# Mutating a minibinder against a Pirellulaceae protein

The target was the carboxypeptidase regulatory-like domain-containing protein from Pirellulaceae.

Target sequence, possibly a single domain: MLGCDSGPSLAQVTGTVTYQGKPLDKGTIVFEVSGTRSAFGTIENGQIVDVSTFKSGDGAPTGEARVAVNSYDDGGASVQQASPDGQNAPGGASRMVVGKSLIPAKYSNPATSDLQVTIQPGKNVVELDLAP

Starting binder: QELFTFRIMMRFKDEENEKFFEKILKEYGLKLKFNTLTITVPKSRKKKMHQLLKGIIPLDGNSATPVDLRHASSEMLELFARLLANAVKAANQ

Co-folded model of the target and the binder:
Amino acid sequence: MLGCDSGPSLAQVTGTVTYQGKPLDKGTIVFEVSGTRSAFGTIENGQIVDVSTFKSGDGAPTGEARVAVNSYDDGGASVQQASPDGQNAPGGASRMVVGKSLIPAKYSNPATSDLQVTIQPGKNVVELDLAP
Amino acid sequence: QELFTFRIMMRFKDEENEKFFEKILKEYGLKLKFNTLTITVPKSRKKKMHQLLKGIIPLDGNSATPVDLRHASSEMLELFARLLANAVKAANQ
């Protein structure tokens, strides 16, 4: 995206995520730099791909990032519409479909994961090994 | 007296959808900042809020798995905003 570089400085981020030494088959990784929009990446066969902040593949803000990792056996959370005929309970009872977590829940929150990386200008390779 | 904060991070298709969702949330008194919605309740309401949010999003503690809204229609975004607003309202009853 030539010439569209307004906003915070972004850097390319790639790498790997393992859980107990085994590549994490699937999931989502979050990079949170204080005062910036969080970046999201996809985990595929242990690989961090498509790290995006504003547009697909544009990377993550530079700085000290707290990291979160989420992995569910059904591909993670999504919004699921309740019945369109309006038979929902008061308060709009649509539900997220959530599978079983494949990793400890503490990793799902940047504040509790204890995962931190420094994102510098240029290319960043992140290697995370998650413990039980 | 004491407060507890829930954080809901969201992944949007683009900035247009994020701004649209932010506008809807603002109409319900909810503030979206940098793709993250924070919901703050008194500690006495924490358990009720957790129960209500857990029916809408995948919630562990005070944070959720990032909600994937990249494929959500405008109607889906509005419905989701209403679900969140209703949960907050119900937690305060």

All structures and outcomes here were computed, and none was confirmed by experiment.

1. The first mutant changed the binder's F to D at position 34, and predicted binding was greatly enhanced. In this loop, F34 had rested against target G35, T36 and R37, whereas D34 touched only R37. Binder T65 also lost contact with target N70. A small acid may suit the arginine's positive surroundings better than an aromatic ring, although no salt bridge appeared. This mutant became the current lead.

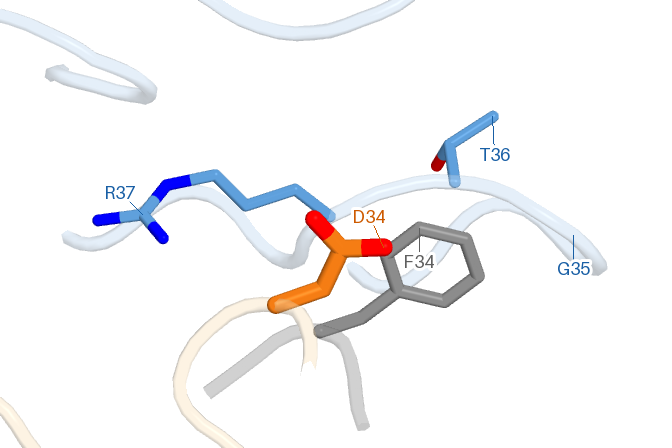
F to D at position 34 beside target G35, T36 and R37, with the old side chain gray, the new one orange and target residues blue. Each close-up shows one of several predicted models, with close polar atoms joined by dashes; the description keeps to bonds found in a majority of the models.

2. With M to N at position 9, R to N at position 70 and L to I at position 79, the modelled hold was looser than the current lead's. Strand residue 9 exchanged packing against target P110 for contact with F40 and hydrogen bonds to E32 and S38. Positions 70 and 79 both loosened their contacts, and binder R7 came near the like-charged target R66. The new hydrogen bonds apparently did not offset these changes.

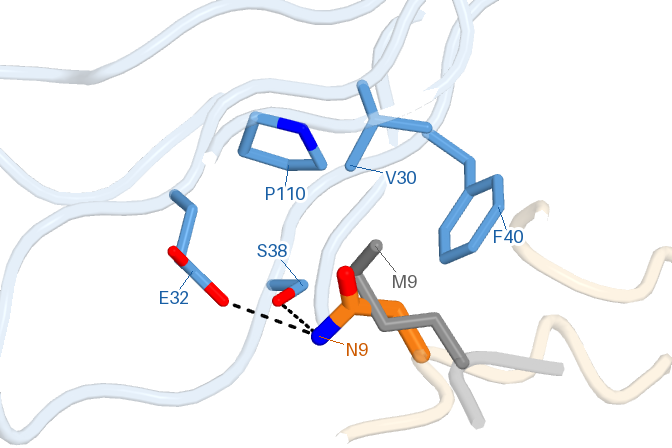
M to N at position 9, with target V30, E32, S38, F40 and P110.

3. The mutant with N to D at position 35 was expected to bind less avidly than the current lead. Loop residue D35 formed a salt bridge with target R37 but gave up the hydrogen bond to the backbone of S38. Binder R11 also lost its bond to target T42. Asparagine can donate a hydrogen bond where aspartate cannot, which may have mattered more than charge.

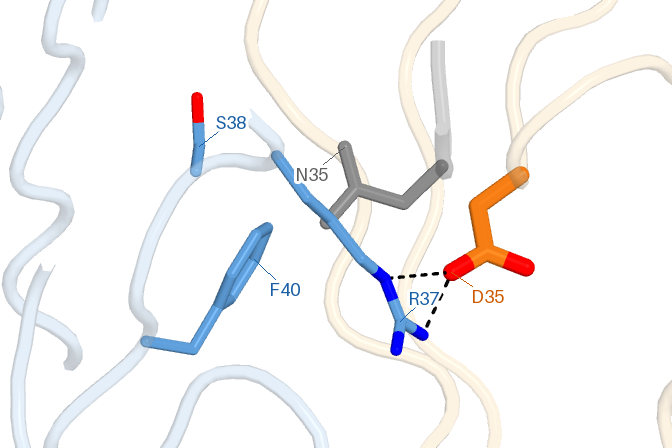
N to D at position 35, with target R37, S38 and F40.

4. For E to S at position 18, P to V at position 66 and L to M at position 83, affinity was estimated to be far below the current lead's. The mutant could not be placed reliably on the target. Previously, helical E18 had paired with target R37, strand residue P66 had lain against target V30 and F40, and helical L83 had met target S94. Disturbing any of these could have been responsible.

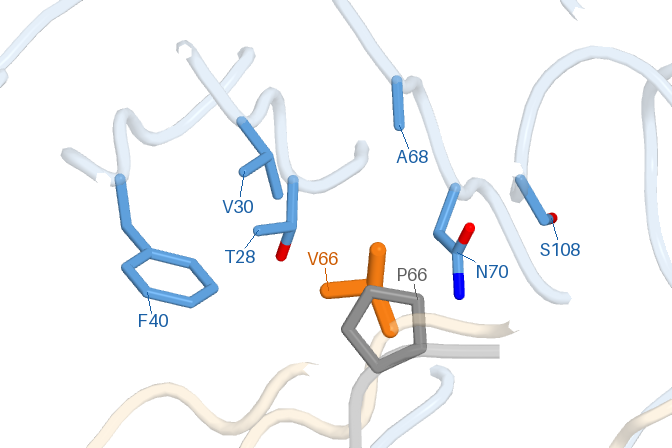
P to V at position 66, with target T28, V30, F40, A68, N70 and S108.

5. Against the current lead, the mutant with D to V at position 34, G to P at position 55 and I to A at position 57 lost heavily on predicted affinity. No dependable binding arrangement emerged. It removed the acid beside target R37, shortened a side chain that had touched target M96, and put proline into a helix. Each was a plausible cost.

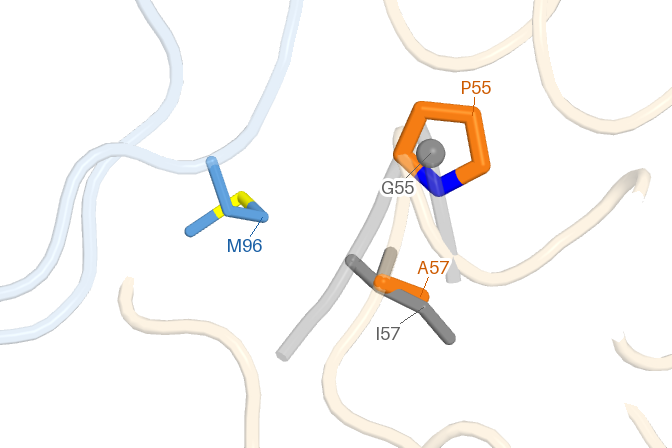
G to P at position 55 and I to A at position 57, laid onto the earlier design's pose near target M96.

6. The pair E to S at position 18 and A to L at position 64 fell far short of the current lead in the prediction, again without a trustworthy placement. Serine could not keep the salt bridge to target R37, while leucine may have crowded the strand where the backbone of A64 had bonded to target N109. Both mutants lacking E18 fared badly, but neither isolated it.

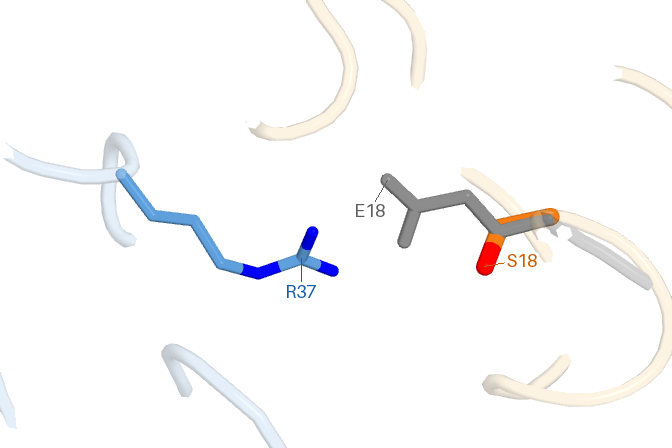
E to S at position 18, laid onto the earlier design's pose near target R37.

7. Next came Q to D at position 1, D to F at position 60 and L to D at position 79, and computed binding was diminished. Position 1 had no steady contact, and D60 had only grazed target A105 and K106. The binder shifted, helical positions 79 and 83 both left target S94, and binder I56 lost its backbone bond to target M96. Replacing a packed leucine with a charge was one possible cause.

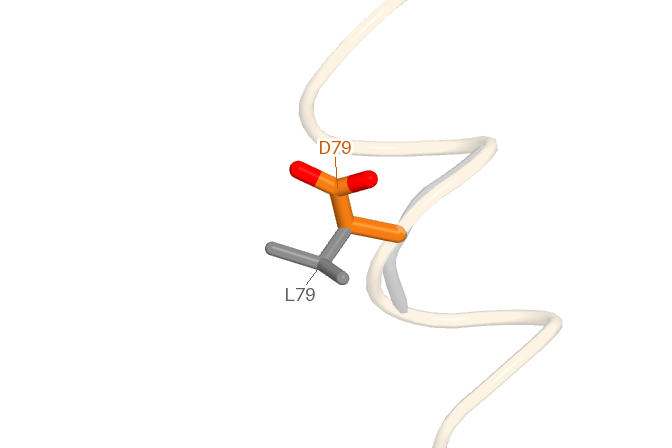
L to D at position 79, with the old binder laid onto the new pose and no target residue close enough to draw.

8. With L to M at position 59 and E to K at position 75, the modelled hold was firmer than the current lead's. Neither loop position 59 nor helical position 75 touched the target steadily before or after, so the contacts did not explain the gain. Both mutations were carried forward.

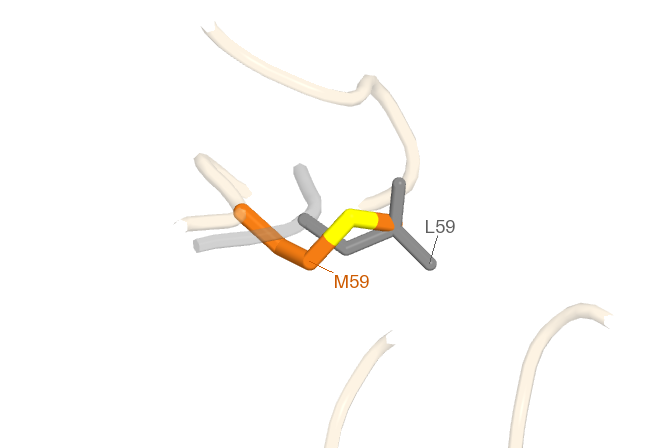
L to M at position 59, with no target residue close enough to draw.

9. The mutant with A to F at position 72 was expected to bind about as well as the current lead. This loop alanine had made no steady contact, whereas the ring reached target S78, V79 and M96 as the binder shifted. The added packing brought no clear benefit, and the mutation was not kept.

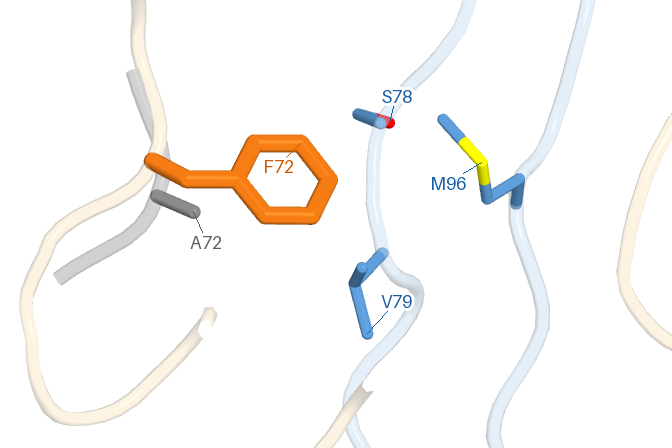
A to F at position 72, with target S78, V79 and M96.

10. For N to S at position 62, S to K at position 74 and A to K at position 90, affinity was estimated to be far above the current lead's. Loop residue S62 hydrogen-bonded to target N109, where asparagine had made no steady contact, while both helical lysines stayed off the interface. As the binder shifted, its M9 met target F40 and its R11 bonded to the backbones of target F40 and D50, although its A64 lost a backbone bond to N109. Better seating of the first strand may explain the gain, but no single mutation could be credited. All three were carried forward.

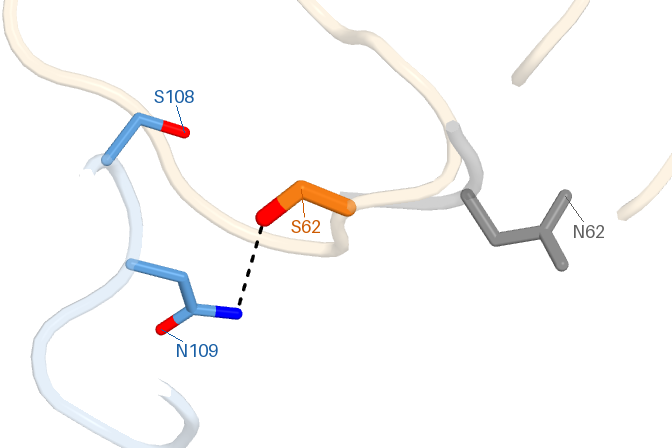
N to S at position 62, with target S108 and N109.

11. Against the current lead, the mutant with S to K at position 62 and L to I at position 79 lost badly on predicted affinity. K62 traded the hydrogen bond to target N109 for bonds to S108 and the A105 backbone, and I79 met target Q81. Elsewhere, binder R11, P58 and P66 lost contacts with target S52, Y72 and S108, respectively. The local gains may have come at the expense of the wider interface.

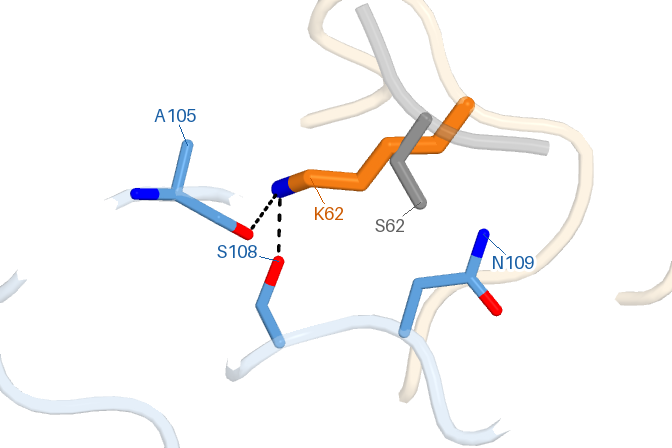
S to K at position 62, with target A105, S108 and N109.

12. The mutant with M to F at position 10 greatly underperformed the current lead in the prediction. Either side chain only brushed target F40, but the binder moved: its M9 left target P110, and its R11 left target G41 and S52. The rigid ring probably unsettled its neighbours on the strand.

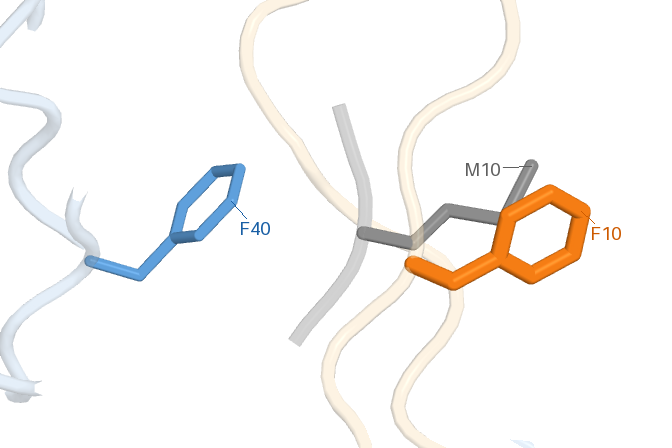
M to F at position 10, with target F40.

13. The next mutation was T to A at position 65, which sharply diminished computed binding. Both versions of this strand residue lay only lightly against target N70 and S108. The binder shifted, gaining contacts with target N109 and M96, but its M9 left target F40 and its R11 lost the bonds to the target backbone. Threonine, which favours strands, may have helped hold the binding geometry.

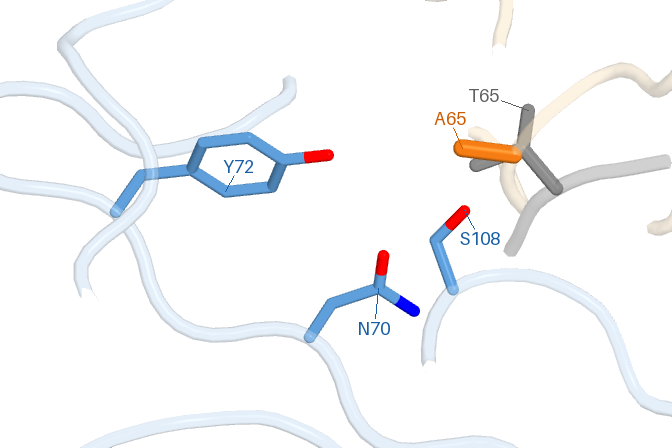
T to A at position 65, with target N70, Y72 and S108.

14. With D to H at position 34, S to D at position 62 and L to I at position 83, the modelled hold was far looser than the current lead's. H34 touched target T36 and R37 but lacked the negative charge, D62 lost target N109, and I83 lost target S94. Binder M9 and R11 again gave up contacts with target F40. The damage could not be assigned to one mutation.

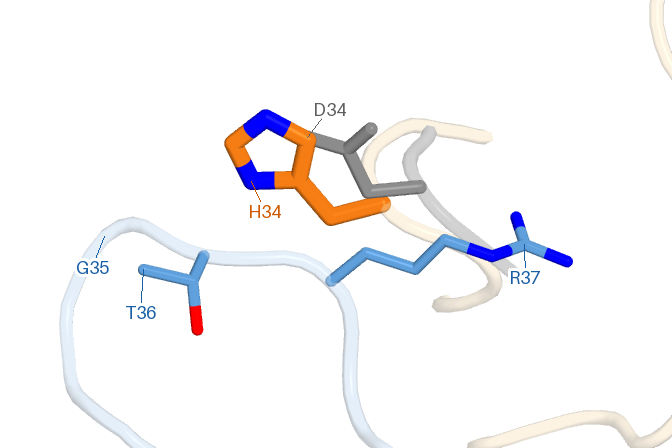
D to H at position 34, with target G35, T36 and R37.

15. The mutant with M to N at position 9 and L to F at position 83 was expected to bind far less avidly than the current lead. N9 again bonded to target E32 and left P110, while F83 met target P84 in place of S94. Binder R11 and S62 lost their hydrogen bonds to target F40 and N109, respectively, though new bonds formed elsewhere. Position 9 may prefer a nonpolar side chain, but it was never changed alone.

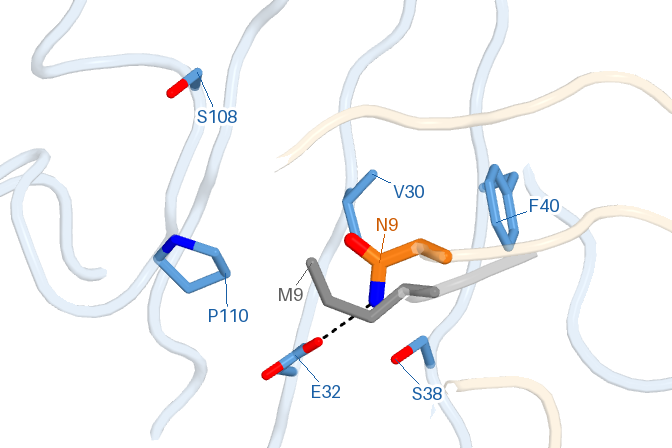
M to N at position 9, with target V30, E32, S38, F40, S108 and P110.

16. For R to K at position 11 and I to F at position 56, estimated affinity was far below the current lead's, and no reliable complex emerged. Helical I56 had only skimmed target M96. R11, however, had lain against target F40 and G41, formed a salt bridge with D50, and hydrogen-bonded to T42, S52 and the F40 and D50 backbones. Lysine keeps the charge but lacks arginine's broad array of donors, making it the likelier, though unproven, cause.

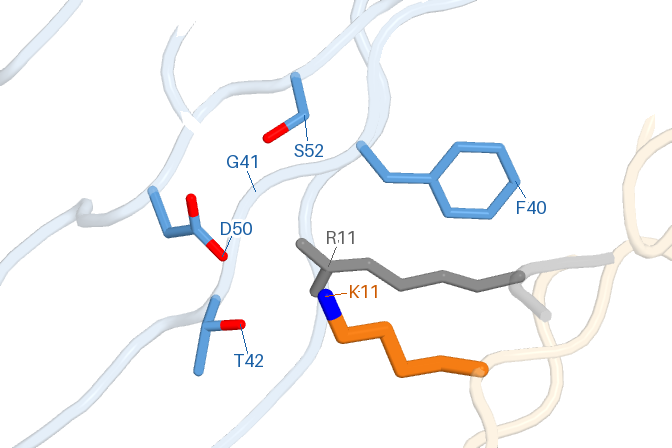
R to K at position 11, with target F40, G41, T42, D50 and S52.

The best design overall was mutant 10, with a confidently modelled interface and far better predicted binding than the start. It carried F to D at position 34, L to M at position 59, N to S at position 62, S to K at position 74, E to K at position 75 and A to K at position 90.

Final binder: QELFTFRIMMRFKDEENEKFFEKILKEYGLKLKDNTLTITVPKSRKKKMHQLLKGIIPMDGSSATPVDLRHASKKMLELFARLLANAVKKANQ

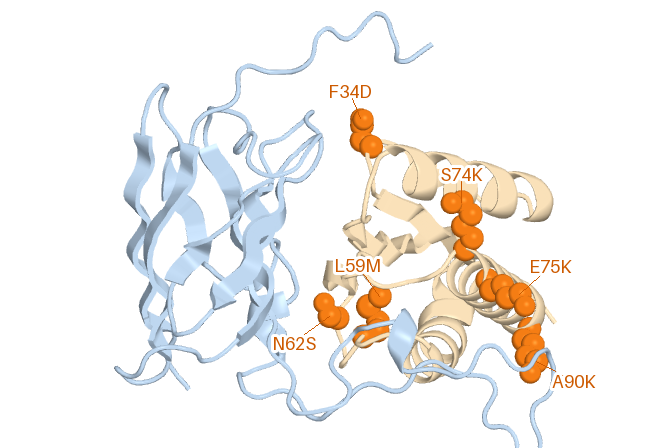
The final complex, with the target pale blue, the binder pale orange and side chains that differ from the start as orange spheres.

The predictions favoured a first strand with R11 bonding around target F40 and D50, nonpolar M9 against target F40 and P110, and R7 paired with target E32. Around target R37, they favoured acids at binder positions 18 and 34 but a neutral amide at 35. Small, polar S62 suited target N109, with T65 retained and P66 against target V30 and F40. The binder's hydrophobic P58, L69, M76, F80 and L83 covered the region around target V79 and S94 to V98.

The predictions disfavoured phenylalanine at binder position 10, aspartate at 35 and alanine at 65. Less certainly, since these came in combinations, they disfavoured replacing M9, R11, E18, S62, L79 or L83. New contacts elsewhere did not compensate when the bonds around binder R11 were disturbed.